# A nanobody against a DNA gyrase inhibitor

The target is a DNA gyrase inhibitor from Eubacteriales, possibly a single domain of the full protein. Its binding site spans a helical stretch, adjacent strands and loops rich in glutamate. The binder is a nanobody of 114 residues.

Target sequence: MVEESSFSHGVTLDALDNAGKLITVENLDSFTVIYERKKGNYHQLPLEWCRFIEKYEHLATEETLYMECTIDDPTITDEDHCMYDLCQTVSSEQLVLKKNEHILLQNFQGGKYAAYHFKGFSQFLFMVYQEIFCRWFSKTGNQLDERRPIFDIYRLVGEDGYMEIDICFPLK

Starting binder: QVQLVESGGGLVQAGGSLRLSCAASGSGGLIRGIGWYRQAPGKQRELVAAIILFSPIEYADSVKGRFTLSRDNAKNTVYLQMNSLKPEDTAVYYCNVRQLRDYWGQGTQVTVSS

The predicted pose of the binder on its target:
């Protein structure tokens, strides 16, 4: 085992700079989503997702994205009362097809986003927030736009907490 | 669209090992399944191993304990580690990504000699 104290200060700083390579800056157009607001703890999330995906499958295309927005901070709000939105992107063509359904829509304002490309187990998601807020903003000079939501784009999710998601932080 | 590039097939003696890889590129949509299927001559294509949306990794009974499916955190690549290979594992192995529809690789031949 190589001890940390044997490294030069320059070498240690270089090793710490690699975490930011999982973050890309994106410019997104504004988009509209179908959404359903859910209440309850995240243990029910896989079942809620399966129900949501099935319900709106007829409006899905190869370009459809599935997203989650957390509304309540689970560290402040009781876990069983946390609220979150399950979202599916929709085009204007698809909006015409839904006229006979009670479908809730919301618009996400476009602009500049930092996208953290997370692949790993959900228990390590806290590290994303630490990297963004404690290092990346300071290093790059970017600032969170508190007026737009943070949202997660779902790419792949297994049952045992493995996930591949893009966590999108709106930037000023 | 999704494009899949497979590698790692070949000829190996029984008891040996191979590692298949599949690099995926294309759409950023939700992956409902990603993994490997195989087709032996005269047989139907069958699941070998896949990550399934909200489900444990699924393995065919015939490969459980011998094959391991994994992903590269830095790239959109899926690997199939095949250990303790048997002649009955001889097949063309296909990478598969399922979104709204299935996408398939060209296939890579695995031949296990006795």

The structures here are models, and every statement about binding is a prediction drawn from them, not a measurement. Numbering runs sequentially along each chain and follows no antibody scheme. Each mutant is built from, and compared with, the best design so far, called the reference.

## CDR2 and the surface around the target's V157

What does F54P do in the binder's CDR2?

Prediction: it is very harmful, and the reference stays. F54 packs against the target's P46, W49, C50 and V157, while its backbone hydrogen-bonds to that of V157. With proline, the binder can no longer be placed with confidence. Proline lacks both an aromatic ring and a backbone NH, and either loss could matter.

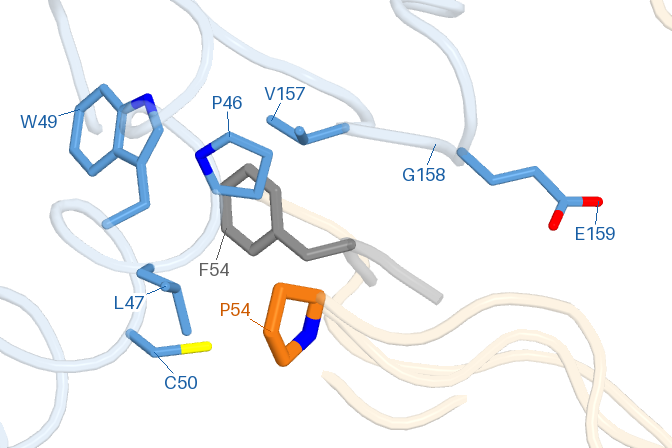
F54P near the target's P46, W49, C50 and V157, with the old side chain gray, the new one orange and target residues blue. Throughout, dashed lines are the polar contacts of just the one model drawn; the discussion ignores those that don't recur across predictions.

How does I52L + Y103F, in CDR2 and CDR3, compare?

Prediction: the pair is harmless but brings no clear gain, so it is not kept. Binder residue 52 only grazes the target near V157 in either form, and residue 103 gives up a faint contact with the target's E62. The binder's I51 picks up packing against target F7, but the overall change is negligible.

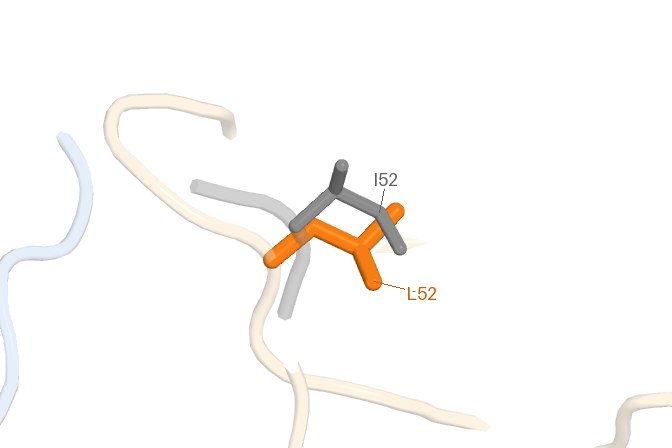
The I52L replacement, with no target residue close enough to be drawn.

What happens with F54L in CDR2?

Prediction: the modelled interaction gets weaker, and the reference stands. Leucine keeps the backbone bond to the target's V157 and the packing on P46, C50 and V157, but loses W49. Hydrophobicity alone therefore seems insufficient: the larger, flat ring probably supplies the reach to that tryptophan.

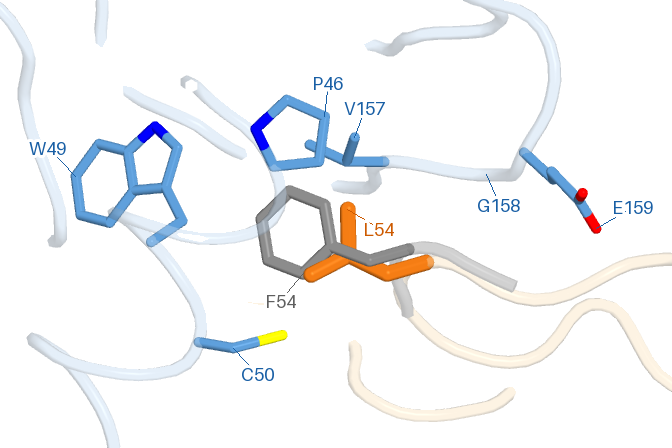
F54L among the target's P46, W49, C50 and V157.

## The R155 strand, the helix and the E62 loop

What comes of G28R in CDR1?

Prediction: it is helpful, and this mutant becomes the reference. The backbone hydrogen bond to the target's R155 remains, now with a like charge nearby. Elsewhere, binder S55 loses its backbone bond to target E159, and binder R101 its salt bridge to target E62. These contacts do not explain the gain.

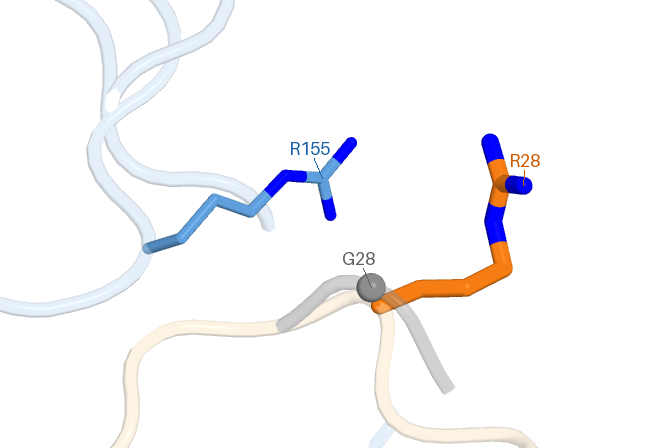
G28R beside the target's R155.

How does the binder respond to L53A in CDR2?

Prediction: the replacement is harmful and is dropped. The binder's leucine lightly touches the target's I53 and V157, whereas alanine only brushes V157. Although neighbouring F54 now packs on target I53, the shorter side chain probably leaves this hydrophobic surface less well covered.

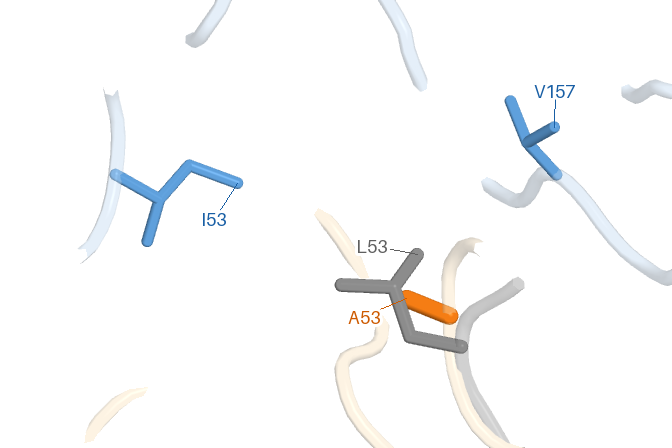
The binder's L53A beside the target's I53 and V157.

What about R28L + L100M, in CDR1 and CDR3?

Prediction: the modelled interaction gets much weaker, so neither is kept. Binder L28 retains the backbone bond to the target's R155 and removes the like-charge pairing. M100 still packs on the target's A60, T61 and E62, but loses a backbone hydrogen bond to E62. So small a change in contacts hardly explains the drop, and neither replacement can be singled out.

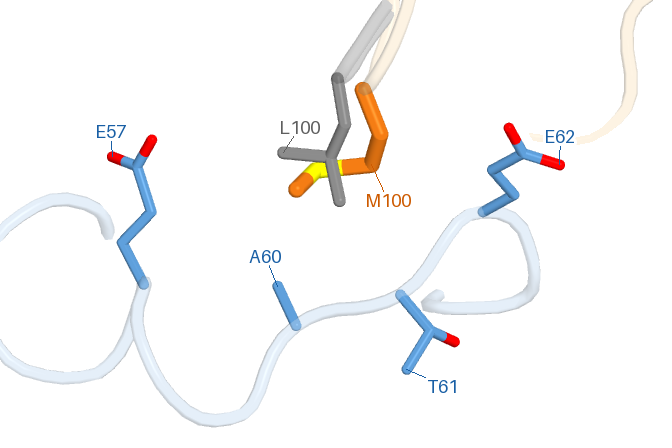
L100M near the target's E57, A60, T61 and E62.

Where does P56A + Q99Y, in CDR2 and CDR3, lead?

Prediction: this combination is very harmful, and the reference is unchanged. Binder residue 56 trades packing on the target's E159 for a backbone hydrogen bond to it, while residue 99 stays marginal at target E62. The framework's R71 also stops packing on target L156. Removing proline may loosen CDR2, but the tyrosine could equally be responsible.

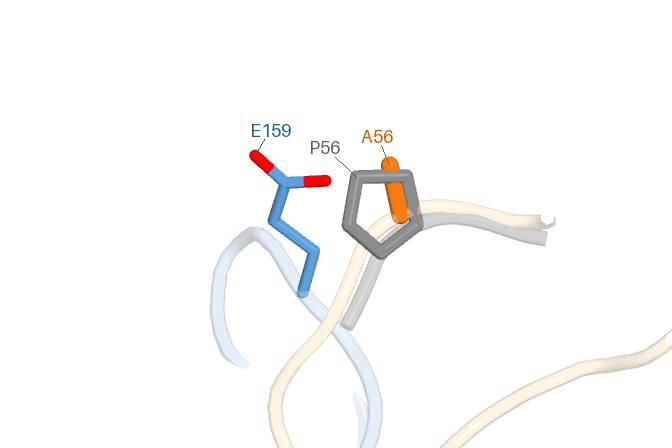
P56A beside the target's E159.

What is the effect of L53F in CDR2?

Prediction: the modelled interaction gets stronger, giving a new reference that carries R28 and F53. Where leucine made only glancing contact, phenylalanine packs against the target's W49, C50, I53 and V157. Binder R101 regains its salt bridge to target E62, while P56 loses its packing on target E159. Alanine, leucine and phenylalanine rank in order of size here, suggesting a hydrophobic space that rewards filling.

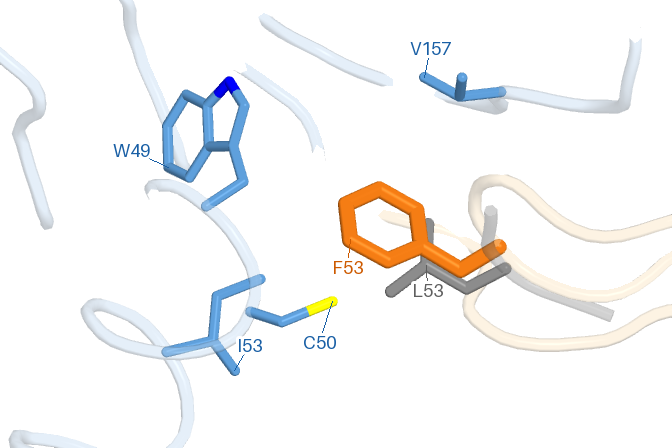
The binder's L53F among the target's W49, C50, I53 and V157.

## CDR1 along the strands, CDR3 at the acidic rim

How does L30Q fare in CDR1?

Prediction: it is very harmful and is discarded. L30 lies against the target's Y66, Y154 and R155, and with glutamine the model finds no trustworthy arrangement of the complex. A polar amide is probably costly to bury against aromatic rings that suit a hydrocarbon side chain.

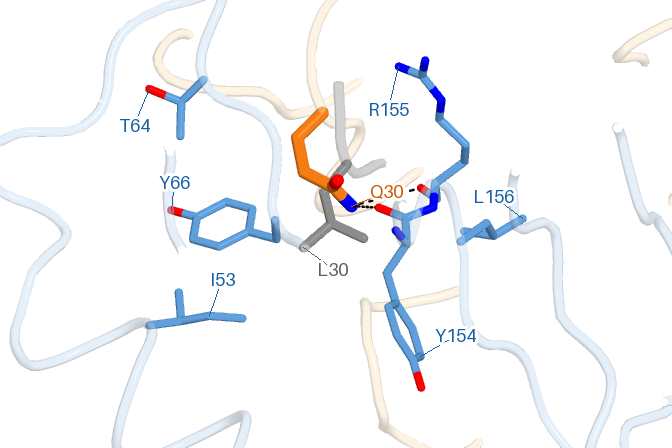
L30Q near the target's Y66, Y154 and R155.

What does L100R change in CDR3?

Prediction: it is harmless, about level with the reference, and is not adopted. Arginine preserves leucine's packing on the target's A60 and T61, adding a salt bridge to E57 and hydrogen bonds to the backbone of E57 and A60. Framework R71 also gains a backbone bond to target S8. New polar contacts need not bring a net gain, perhaps because they replace bonds to water.

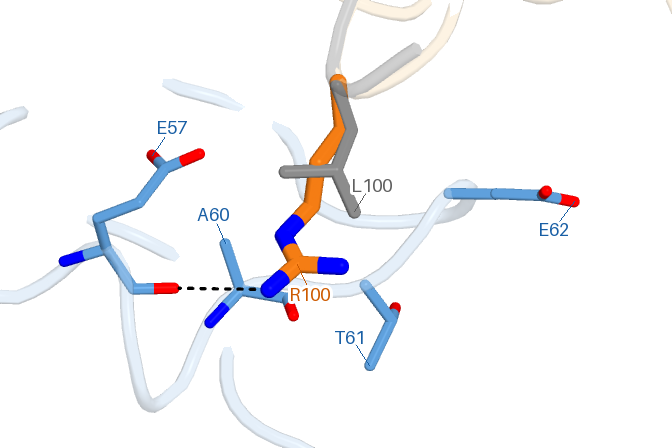
L100R beside the target's E57, A60, T61 and E62.

What follows from Y103W in CDR3?

Prediction: the modelled interaction weakens, so tyrosine stays. In this reference, Y103 hydrogen-bonds to the target's E62, which tryptophan scarcely reaches. Binder P56 recovers its packing on target E159. The lost bond may matter, but phenylalanine was tolerated in the earlier pair, so the bulk of tryptophan is also a plausible cause.

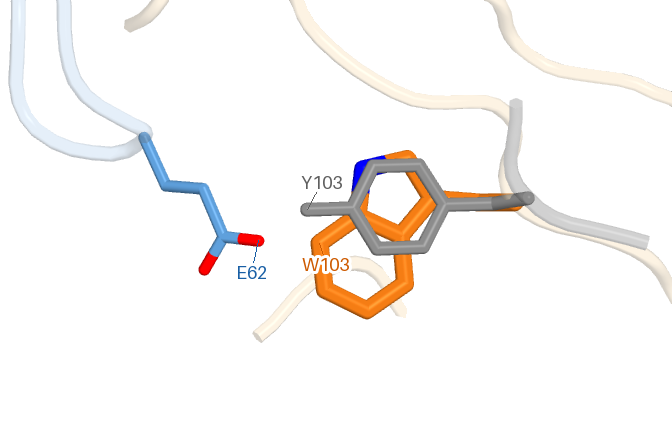
Y103W beside the target's E62.

What difference does I34L make in CDR1?

Prediction: it is helpful, and L34 joins R28 and F53 in the reference. Isoleucine has only slight contact with the target's L156 at this stage, whereas leucine packs against it. The two side chains are the same size, so the gain probably comes from shape, with the branch sitting farther from the backbone.

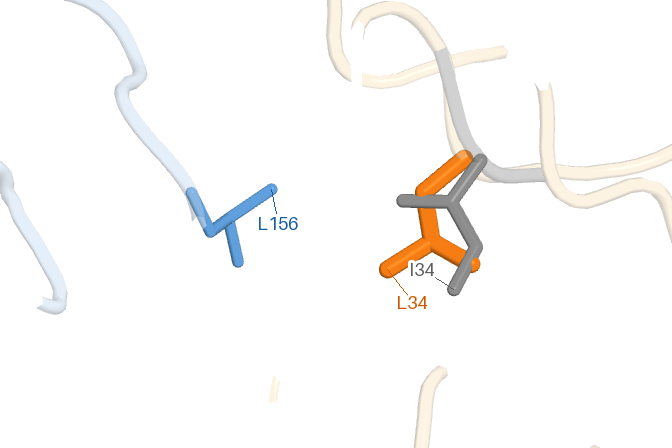
I34L beside the target's L156.

How does I31E play out in CDR1?

Prediction: the replacement is very harmful and is not retained. I31 pairs its backbone with that of the target's R155 and packs its side chain on L156. The glutamate mutant has no reliably modelled binding position. Despite the nearby arginine, the likely result is a charge pressed against leucine, disturbing the backbone pairing too.

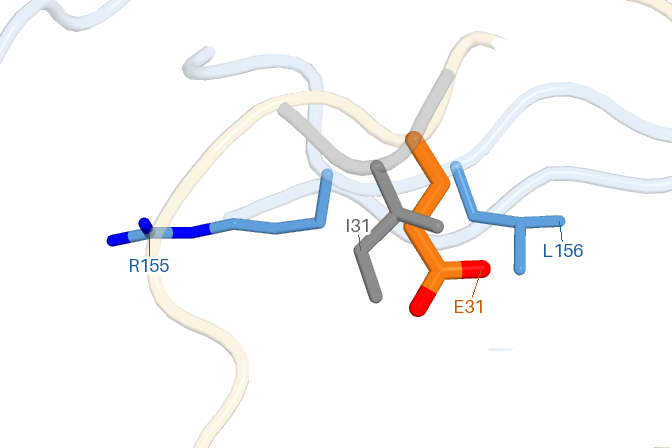
I31E near the target's R155 and L156.

What does R32E, a charge reversal in CDR1, do?

Prediction: the modelled interaction gets weaker, and arginine remains. R32 forms a salt bridge with the target's E57 and a hydrogen bond with Y66. Glutamate loses both and merely brushes target I53, while binder R101 stops packing on target E62. This acidic edge appears to favor a positive partner.

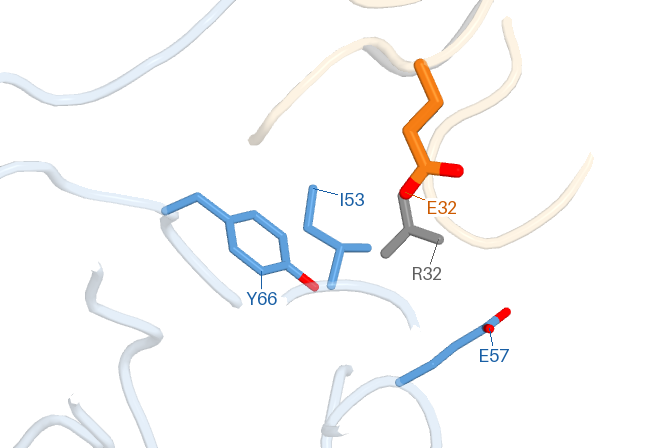
R32E near the target's I53, E57 and Y66.

And what of L30S in the same loop?

Prediction: it is harmful, leaving the reference as it is. Serine hydrogen-bonds to the backbone of the target's T64, Y66 and Y154 and still packs on Y66, but gives up packing on Y154 and R155. Surrounding contacts shift, and binder R32 loses its bond to target Y66. Together with the glutamine mutant, this suggests that polar bonds do not replace leucine's hydrophobic fit.

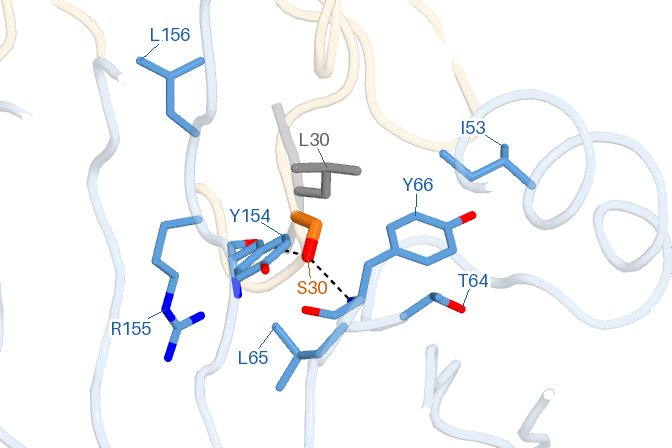
L30S among the target's T64, Y66, Y154 and R155.

## The loops around the target's E62 and E159

What does G33E + L100R, in CDR1 and CDR3, produce?

Prediction: the modelled interaction gets stronger, and both replacements enter the reference. Binder residue 33 has no steady target contact before or after. R100 keeps the packing on the target's A60 and T61, repeats its bonds to E57 and A60, and adds a backbone bond to E62. Binder Q99 now bonds to target E62 and S55 to target E159, while R101 loses its salt bridge and S27 its bond to target R155.

L100R alone made little difference earlier, so E33 may act indirectly. That earlier reference lacked L34, however, and the credit belongs to the pair.

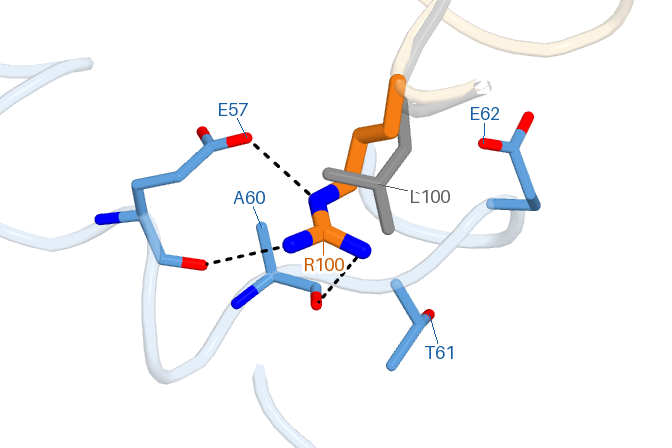
L100R, made together with G33E, beside the target's E57, A60, T61 and E62.

What results from P56R in CDR2?

Prediction: it is harmful and is set aside. Arginine, like proline, only skims the target's E159 and forms no salt bridge. Contacts are gained around binder S27 and R28, but Q99 loses its bonds to target E62 and R71 its packing on target F7. Both mutants lacking P56 fare worse, hinting that proline helps shape the loop.

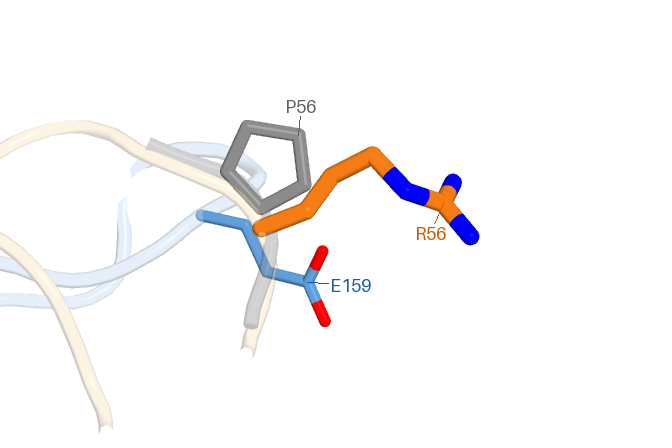
P56R beside the target's E159.

How does the binder take I57H in CDR2?

Prediction: the replacement is harmless, with no clear advantage, and is not carried forward. Isoleucine lightly touches the target's S6 and E159. Histidine packs on E159 and bonds to it through its backbone, but binder R71 and Y103 lose packing on target F7 and E62, respectively. The gains and losses may simply cancel.

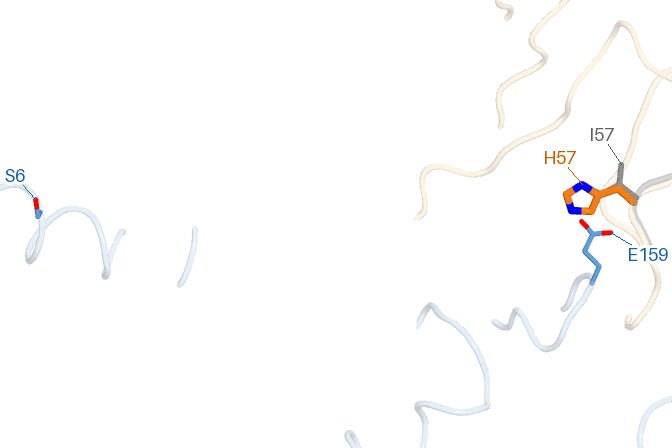
The binder's I57H near the target's S6 and E159.

## The whole interface

The best design carries G28R + G33E + I34L + L53F + L100R. Its interface is modelled with confidence, and its predicted interaction is much stronger than that of the starting binder.

Final binder: QVQLVESGGGLVQAGGSLRLSCAASGSRGLIRELGWYRQAPGKQRELVAAIIFFSPIEYADSVKGRFTLSRDNAKNTVYLQMNSLKPEDTAVYYCNVRQRRDYWGQGTQVTVSS

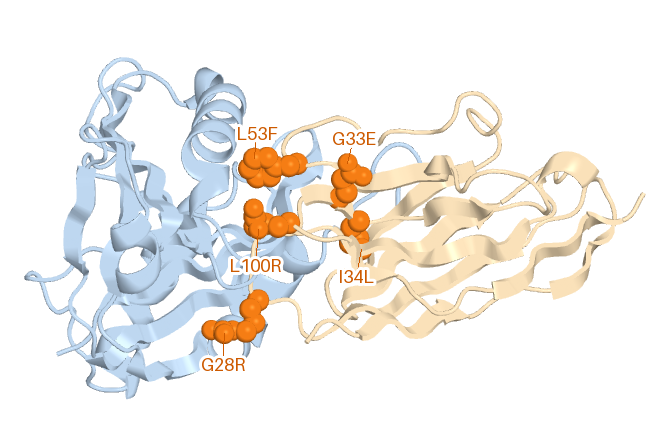
The final complex, with the target pale blue, the binder pale orange and the side chains that differ from the start as orange spheres.

The predictions favor a hydrophobic centre held by backbone pairing. Aromatic rings at binder positions 53 and 54 cover the target's W49 and V157. Binder L30 fits against target Y66 and Y154, while I31 and L34 meet target L156. The backbones of binder I31, F54 and S55 pair with target R155, V157 and E159.

Around this centre, the models favor arginines facing acidic residues. Binder R32 and R100 engage target E57, and R28 reaches target E63 in the final model. Framework R71 pairs with target E164, although that position was never varied. Binder Q99 and Y103 hydrogen-bond to target E62, and E33 is retained without a direct contact.

The predictions argue against smaller side chains at binder positions 53 and 54, polar or charged ones at 30 and 31, a negative charge at 32, tryptophan at 103 and, more tentatively, replacing P56. They reward a close hydrophobic fit more consistently than extra hydrogen bonds.